The target was the putative transcriptional regulator ycf27 from Actinomycetota. Its site spanned a helix, the neighbouring strands and loops, and the acidic, proline-rich end of the chain.

Target sequence: MSEAPVADTPTVLVVDDEEDLRDIMRRMLERKGYAALTAGDPDEAISVCRDHPGVIDVLVTDLTLPGGKSGGELAGTVIKMRPGTGVVFISGLPKDIAVTKGLVGDDALLVKKPFTADALLEALKRVLRDEAERDDPPPN

Starting antibody Fv: VH: EVQLVQSGAEVKKPGSSVKVSCKASGYTRRLIFNHWVRQAPGQGLEWIGEINKYVNLENYNQKFKDRATLTVDKSTSTAYMELSSLRSEDTAVYYCARPSIYIPNAQILAIWGQGTLVTVSS VL: DIQMTQSPSSVSASVGDRVTITCKASQGIGNDLAWYQQKPGKSPKLLIYAANNKLSGVPSRFSDSGSGTDFTLTISSLQPEDFATYFCQQDYSNVLTFGGGTKVEIK

This is the structural model for those sequences.
């Protein structure tokens, strides 16, 4: 109810340096009615965020990215460019370990590798639900 | 959307610490950067720093990095700014502020708390 | 840090006057500038962002111009509710900085 604009397809930007996983996620998302954008590294992801003319509803990013930048650092940059974008992290580490290592905060939505389509889609539903709650009129 | 309600005015002695709270009400987002800005009497605005606990990132104005600590309590939707080793020149109104999701830039401070006066005097 | 230099520090004006406030950045910041209005005892209020994007409810008499290092805020016909202090702010870097402010006073 609160999320689903009747005509709008949510757009997800998927960032992972592994081409095969990136393609698998793109296909999973498209089969479930999402629009998918992809990037193989942080610079490409930032270029997509700069250039894409529409809304990007969710960033899905690996915590480990090439060039020494973390997925947390990328997410911080993306949120600064597009404050309305939700974030889901993907990691080879369980969430409690990723939090203990300071890679994400303990609020973060994190999907551990290897993951099922259902795990990814559930994380997307959670973050999109949070975004829909902010659709109330602004206070001013 | 978000309304920011800050704790009340405080009078402090030099050398002590103050912790100002900023409670978000309405729909709140864990992904939003929380900013802090101060204004000494009759003076301009001075950015203290920002924090985002979702991505575990903090950024401080160099002037305050050794004395200011920003935290967030997600269970109460409350951000905190603590300033230690207070001196008389720290007398100011302290504001919390946030970006709006309707503006494509999280460094533009669209939503402000009412301010908290902190007076540092002997 | 990017320093923001505002001038004048104050201006005395009458209702109906045209008021121009300038803001200079210590380096190029593109269009990454916001303007705030602050009335006594109140929080700052965002007026304009990304040079010339006015928020809903901001009167048409407010406009800004400039890019790079030199920016202006213009009030074309000053009204009684416009007597306030105005600040510019750059958002080009991750360290936010404000101009020193311009107080717009009666007469």
């Amino acid at each position: 109810m609160s999320e689903a604009p009747v005509a709008d397809t949510p757009t997800v930007l998927v960032v992972d340096d592994e081409e095969d996983l990136r393609d698998i996620m793109r296909r999973m998302l498209e089969r479930k009615g999402y629009a998918a954008l992809t990037a193989g590294d942080p610079d490409e992801a930032i270029s997509v965020c700069r250039d894409h003319p529409g809304v990007i509803d969710v960033l899905v990013t690996d915590l480990t990215l090439p060039g020494g930048k973390s997925g947390g650092e990328l997410a911080g940059t993306v949120i600064k460019m597009r404050p309305g974008t939700g974030v889901v992290f993907i990691s080879g580490l369980p969430k409690d370990i990723a939090v203990t290592k300071g890679l994400v905060g303990d609020d973060a939505l994190l999907v551990k590798k290897p993951f099922t389509a259902d795990a990814l889609l559930e994380a997307l539903k959670r973050v999109l639900r949070d975004e829909a709650e902010r659709d109330d009129p602004p206070p001013n | 959307e978000v309304q920011l309600v800050q704790s009340g005015a405080e009078v402090k002695k030099p050398g002590s610490s103050v912790k100002v709270s900023c409670k978000a009400s309405g729909y709140t987002r864990r992904l939003i950067f929380n900013h802090w800005v101060r204004q000494a009497p009759g003076q301009g605005l001075e950015w203290i720093g920002e924090i985002n606990k979702y991505v575990n990132l903090e950024n401080y104005n160099q002037k305050f990095k050794d004395r200011a600590t920003l935290t967030v309590d997600k269970s109460t939707s409350t951000a905190y700014m603590e300033l230690s080793s207070l001196r008389s020149e720290d007398t100011a109104v302290y504001y919390c502020a946030r970006p709006s999701i309707y503006i494509p830039n999280a460094q533009i401070l669209a939503i402000w708390g009412q301010g908290t006066l902190v007076t540092v005097s002997s | 840090d990017i320093q923001m230099t505002q001038s004048p520090s104050s201006v005395s004006a009458s209702v109906g006057d045209r008021v121009t406030i300038t803001c200079k950045a210590s380096q190029g910041i593109g269009n990454d500038l916001a303007w705030y209005q602050q009335k006594p005892g109140k929080s700052p209020k965002l007026l304009i962002y990304a040079a010339n994007n006015k928020l809903s409810g901001v009167p048409s008499r407010f406009s800004d111009s400039g890019s790079g290092t030199d920016f202006t805020l213009t009030i074309s016909s000053l009204q009684p509710e416009d007597f306030a202090t105005y600040f510019c702010q750059q958002d080009y870097s991750n360290v936010l900085t404000f101009g020193g402010g311009t107080k717009v006073e009666i007469k």

All structures and outcomes described here were computed, and none was tested experimentally. Residues are numbered sequentially along each chain, not by an antibody scheme.

At the start, heavy-chain Y54 in CDR-H2 hydrogen-bonded to the backbone of target V87 and L109. Target K80 was held by a salt bridge to heavy-chain E50 and by hydrogen bonds to light-chain N94 and the backbone of heavy-chain A106. This Fv was the initial working design.

## Round 1

Heavy-chain P104->S in CDR-H3 was predicted to weaken binding. The proline had only grazed target M81 and P83, and the variant could not be placed reliably. Proline restricts the backbone, so it may have mattered for loop shape.

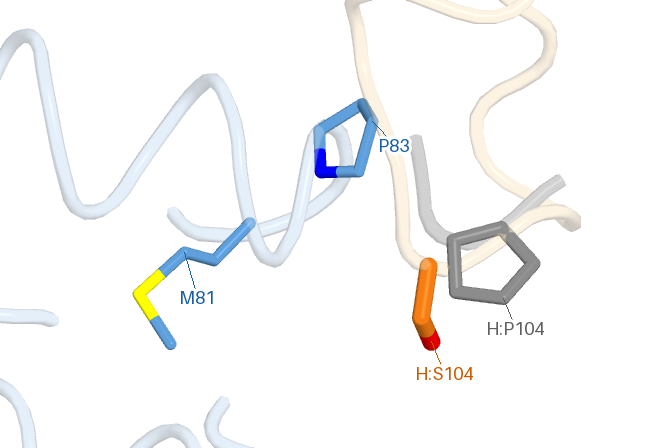
Heavy-chain P104->S near target M81 and P83, with the old side chain gray, the new one orange and target residues blue. Each close-up shows one of several predicted models, with close polar atoms joined by dashes; the text goes by what most predictions agree on, which may be fewer bonds.

## Round 2

Heavy-chain R29->K, L57->G and N105->R together were expected to hurt greatly. R29 had hydrogen-bonded to the backbone of target G84 and T85, while the other two made only glancing contact. Lysine keeps arginine's charge but lacks its broad hydrogen-bonding group. With no dependable pose, however, the cause remained open.

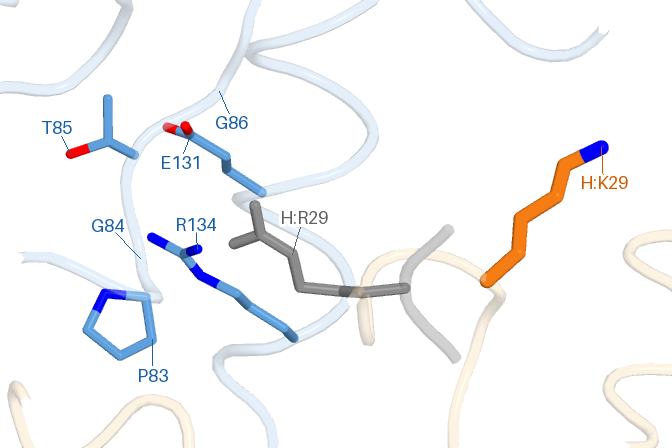
Heavy-chain R29->K, overlaid on the earlier pose, near target G84 and T85.

## Round 3

The variant with heavy-chain Y27->H, S100->L and P104->W was predicted to bind much more weakly. Y27 had rested against target E133, and S100 and P104 had brushed target P83. No reliable pose emerged, and crowding of CDR-H3 by the larger side chains was only one possible reason.

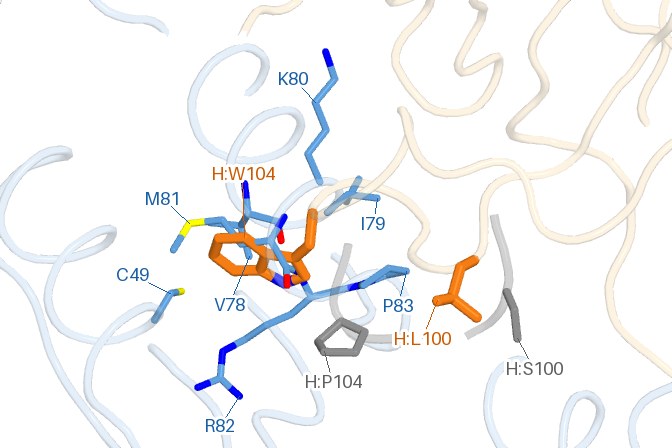
Heavy-chain P104->W and S100->L, overlaid on the earlier pose, near target K80, M81 and P83.

## Round 4

Heavy-chain A106->Q was predicted to weaken binding sharply. The alanine had lain against target K80, their backbones hydrogen-bonded, whereas the variant had no trustworthy placement. Such a close approach probably left too little room for glutamine. The starting Fv remained the working design.

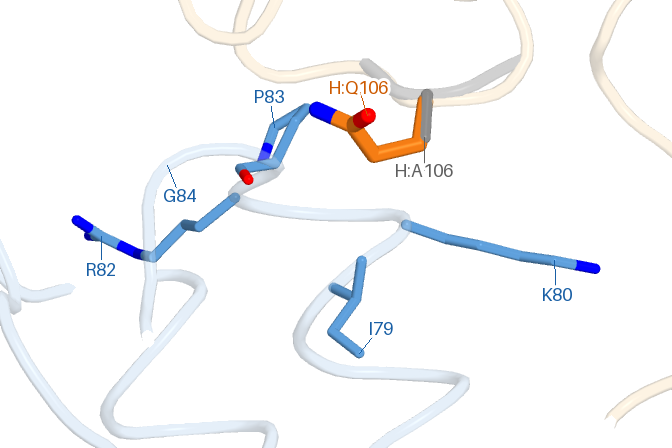
Heavy-chain A106->Q, overlaid on the earlier pose, near target K80 and P83.

## Round 5

Heavy-chain L31->K, S100->N and I101->K were predicted to strengthen binding. In CDR-H1, position 31 traded packing against target I79, G86 and V87 for a salt bridge to target E131. N100 lay against target D136 and hydrogen-bonded to the backbone of P137. Position 101, previously against target G84 and R134, now formed hydrogen bonds with target E131, E133 and D136.

Heavy-chain R98 also gained a salt bridge to target D136, and heavy-chain I103 and light-chain S56 reached target P139. Positive and polar groups plausibly suited the acidic tail, although no single change could be credited. All three were carried forward.

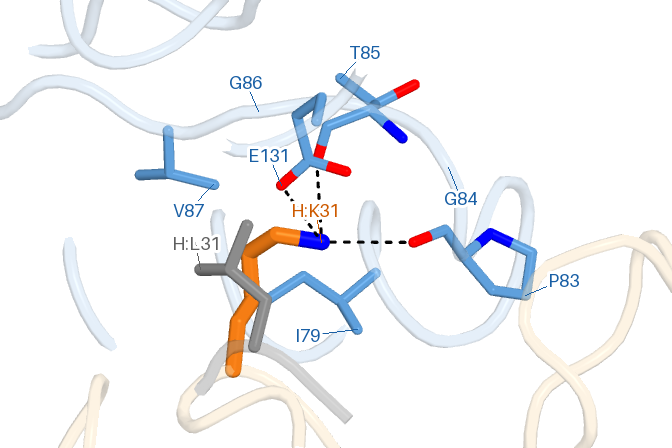
Heavy-chain L31->K near target I79, V87 and E131.

## Round 6

With heavy-chain F33->W, the Fv was predicted to bind much more tightly. Tryptophan kept phenylalanine's packing against target G76, I79 and K80 and added a hydrogen bond to the G76 backbone. Heavy-chain V55 also reached that glycine, while heavy-chain Q107 left target K80. Glycine leaves a helix surface open, which probably suited a broad ring bearing an NH donor. W33 joined the working design.

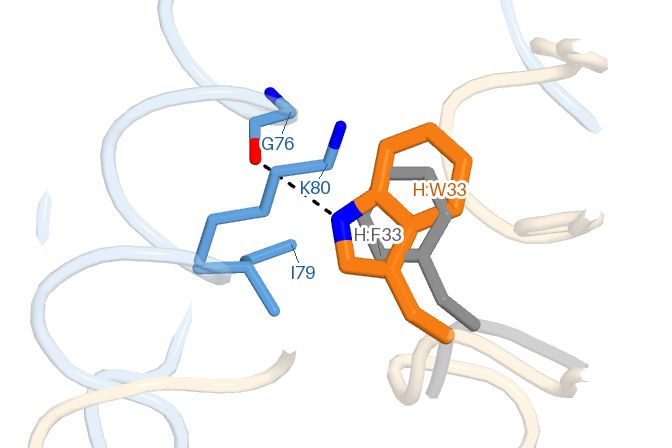
Heavy-chain F33->W beside target G76, I79 and K80.

## Round 7

Heavy-chain I103->F and N105->S, both in CDR-H3, were expected to help. Position 103 still lay against target P139, and position 105 still skimmed target K80, M81 and P83. Nearby, heavy-chain K101 gained a backbone hydrogen bond with target G84 and heavy-chain A106 met target P83, although heavy-chain R98 approached the like-charged target R134.

Aromatic rings pack well against proline, and a smaller residue at 105 may have let the loop settle, but these effects were not separated. Both changes were kept.

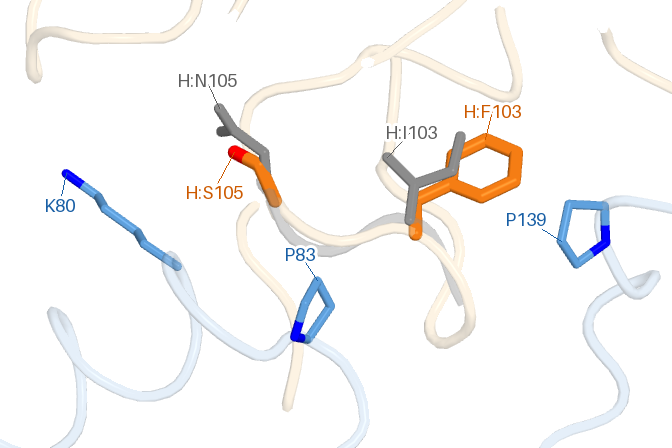
Heavy-chain I103->F and N105->S near target K80, P83 and P139.

## Round 8

Heavy-chain R98->H with S105->Y was predicted to weaken binding greatly. Histidine escaped the like charge of target R134 but gave up the salt bridge to target D136, and tyrosine only brushed target K80 and M81. Heavy-chain K101 also lost its backbone bond with target G84. Either the missing charge or the added bulk could have been responsible, and neither change was kept.

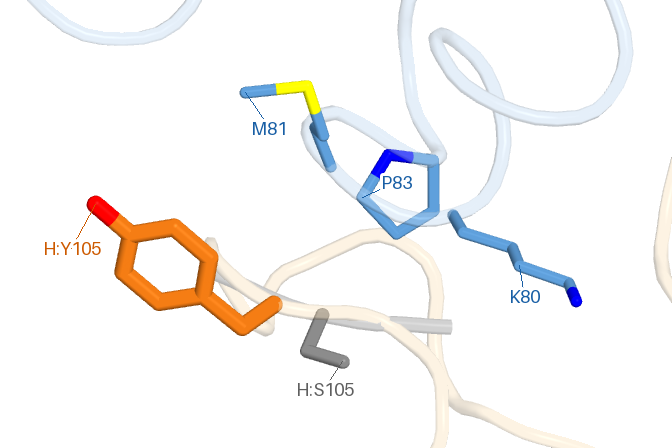
Heavy-chain S105->Y near target K80, M81 and P83.

## Round 9

Heavy-chain P99->S was expected to hurt and was set aside. Proline had only grazed target D136, and serine made no lasting contact. Heavy-chain K101, however, lost its packing against target R134 and its backbone hydrogen bond to target D136, suggesting that the proline helped position its CDR-H3 neighbours.

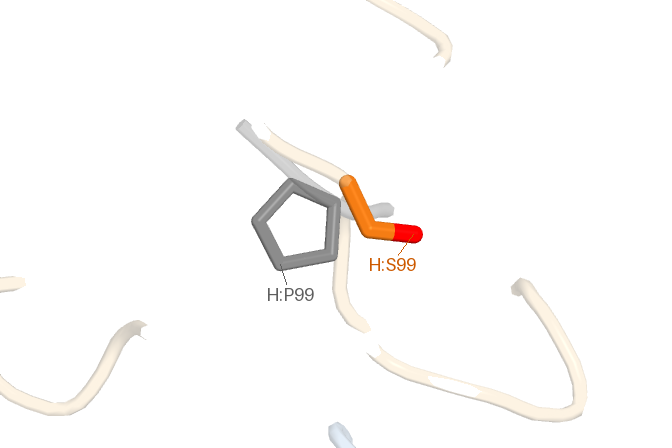
Heavy-chain P99->S, with no target residue close enough to be drawn.

## Round 10

Combining heavy-chain N100->S and F103->L with light-chain V95->P gave a variant predicted to bind more weakly. The shorter serine lost asparagine's hydrogen bond to target P137 and most of its contact with D136. Leucine still met target P139, and light-chain position 95 had no stable contact in either form. The loss at 100 was a plausible but unisolated cause, and the working design stood.

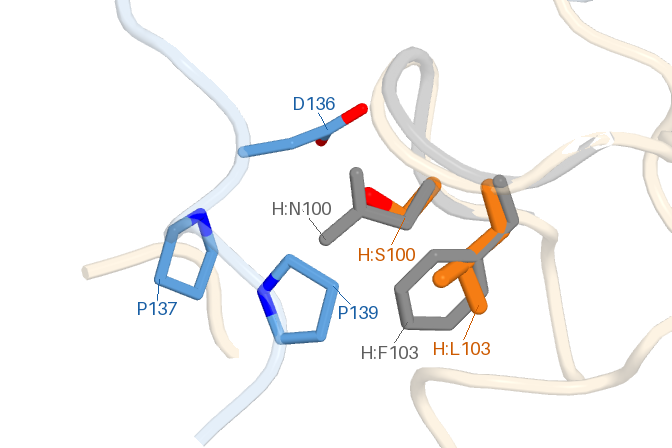
Heavy-chain N100->S and F103->L near target D136, P137 and P139.

## Round 11

Heavy-chain N59->E in CDR-H2 was predicted to weaken binding, even though a faint contact with target K80 became a salt bridge. That lysine already paired with heavy-chain E50, so another acid may have added little. Heavy-chain R30 also switched its salt bridge from target D107 to D130, coming near the like-charged target R126. The change was dropped.

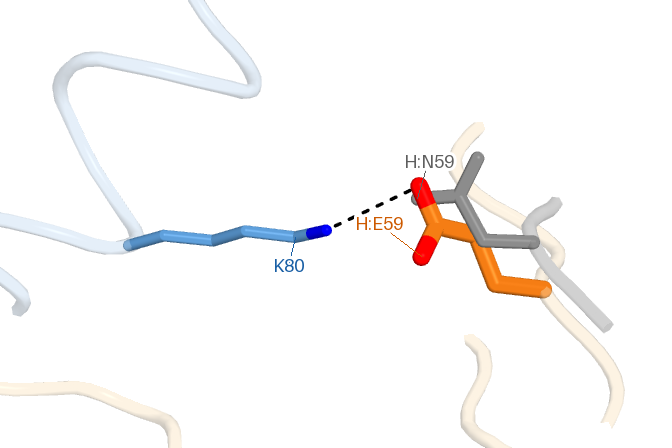
Heavy-chain N59->E beside target K80.

## Round 12

Heavy-chain S105->W was expected to hurt substantially and was not retained. Unlike serine, tryptophan pressed against target C49, R50 and M81 and formed a backbone hydrogen bond with M81, while heavy-chain K101 lost its packing against target R134. The added contacts did not explain the outcome, though the bulky ring may have displaced the loop.

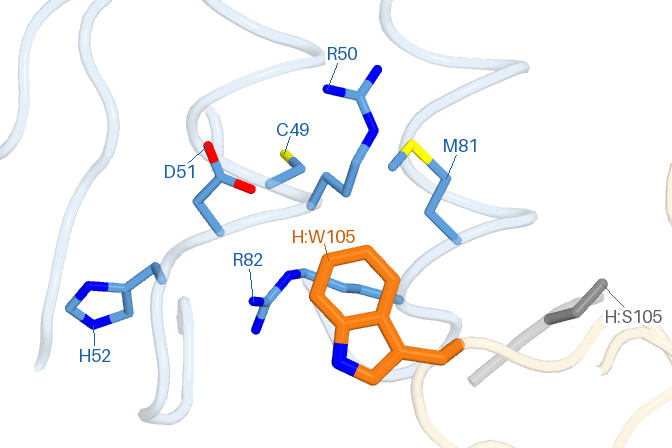
Heavy-chain S105->W near target C49, R50 and M81, with the old binder overlaid on the new pose.

## Round 13

With heavy-chain Y27->L, W33->P and Y102->A, the Fv was predicted to bind far more weakly. Proline lost tryptophan's hold on the target helix, and alanine lost tyrosine's packing along target D136 to P139. Position 27 shifted from target R134 to E133. Stripping aromatic surface from both helix and tail probably accounted for the result, and the changes were discarded.

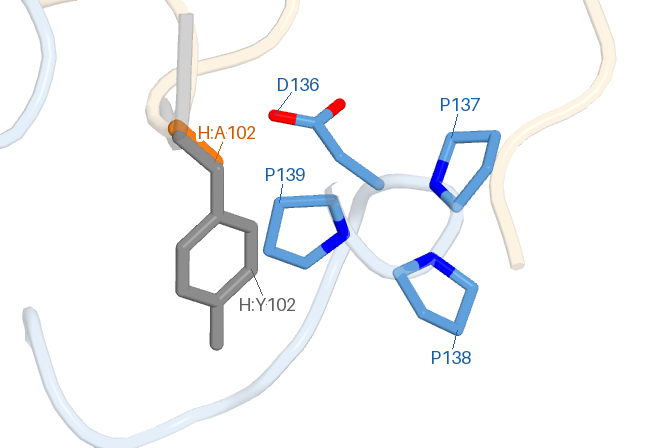
Heavy-chain Y102->A beside target D136, P137, P138 and P139.

## Round 14

Heavy-chain Y27->H and S105->L were predicted to weaken binding markedly. Position 27 again moved from target R134 to E133. L105 gained a backbone hydrogen bond with target M81, while heavy-chain A106 lost its own with target K80. As in round 12, a larger residue at 105 may have shifted the loop, but H27 could also have contributed. The working design was unchanged.

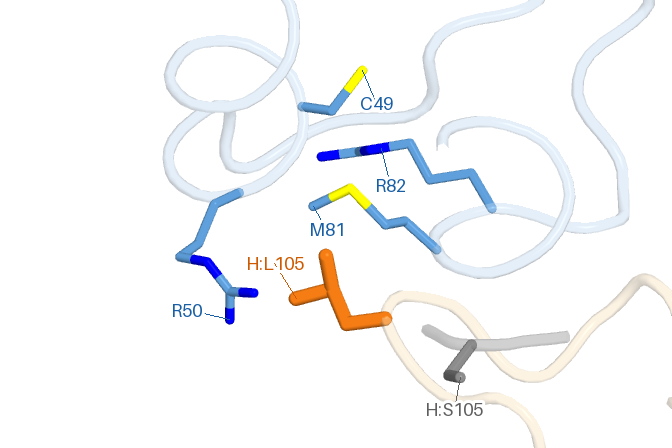
Heavy-chain S105->L near target C49, R50 and M81, with the old binder overlaid on the new pose.

## Round 15

Heavy-chain N56->Y with P104->M was expected to hurt greatly. In CDR-H2, tyrosine lay against target G102 and V104 but lacked asparagine's hydrogen bond to the G102 backbone. Methionine only skimmed target M81 and R82, and heavy-chain A106 lost contact with target P83. The missing bond and a looser CDR-H3 were both possible causes. Neither change was adopted.

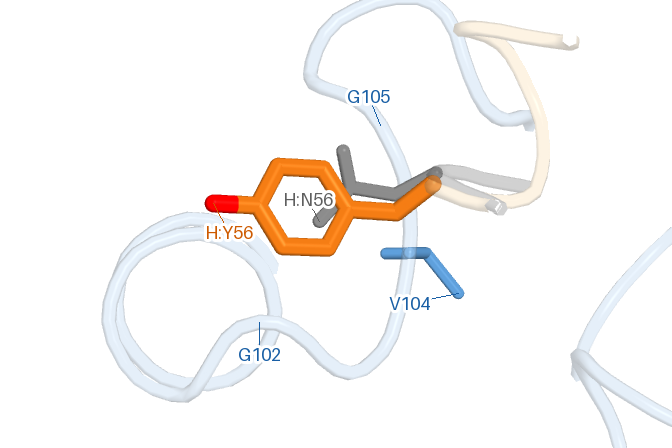
Heavy-chain N56->Y near target G102, V104 and G105.

## Round 16

The variant carrying heavy-chain R30->I and W33->Y was predicted to bind much more weakly and was not kept. Isoleucine lost arginine's salt bridge to target D107 and rested against target D130. Tyrosine retained packing only with target I79 and made no hydrogen bond to target G76, suggesting that its hydroxyl could not stand in for the indole NH. The cost of each change was not isolated.

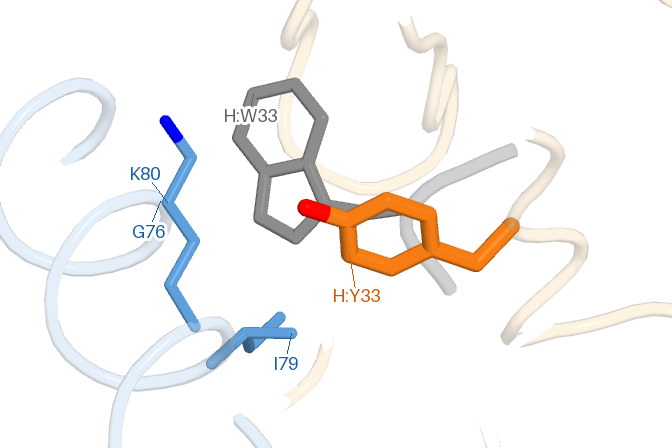
Heavy-chain W33->Y beside target G76, I79 and K80.

## The final design

The best design came from round 7 and was predicted to bind much more tightly than the start, with a confidently modelled interface. It carried heavy-chain L31->K, F33->W, S100->N, I101->K, I103->F and N105->S.

Final sequence: VH: EVQLVQSGAEVKKPGSSVKVSCKASGYTRRKIWNHWVRQAPGQGLEWIGEINKYVNLENYNQKFKDRATLTVDKSTSTAYMELSSLRSEDTAVYYCARPNKYFPSAQILAIWGQGTLVTVSS VL: DIQMTQSPSSVSASVGDRVTITCKASQGIGNDLAWYQQKPGKSPKLLIYAANNKLSGVPSRFSDSGSGTDFTLTISSLQPEDFATYFCQQDYSNVLTFGGGTKVEIK

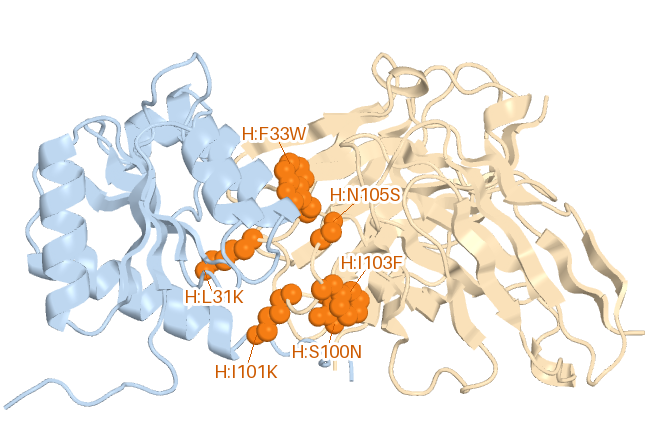
The final complex, with the target pale blue, the binder pale orange and side chains that differ from the start as orange spheres.

## What the predictions favored

At the target helix, the predictions favored heavy-chain W33, a broad ring that also hydrogen-bonded to target G76. This was the only gain traced to a single change. Target K80 was held by heavy-chain E50, the small heavy-chain A106 and light-chain N94. Along the adjoining strands and loop, heavy-chain Y54 and N56 bonded to target backbone, while heavy-chain R30 and K74 paired with target D107 and D106. Of these binder residues, E50, Y54, K74 and N94 were never varied.

At the acidic, proline-rich tail, the favored combination was positive, polar and aromatic. Heavy-chain K31 paired with target D130 in the final model, heavy-chain R98, N100 and K101 gathered around target D136, and heavy-chain Y102 and F103 lay against the prolines.

The predictions also favored keeping heavy-chain P99 and P104 despite their scant contact, and avoiding bulk at heavy-chain 105 and 106 or an extra acid at heavy-chain 59. A new salt bridge or more packing did not by itself mean tighter predicted binding.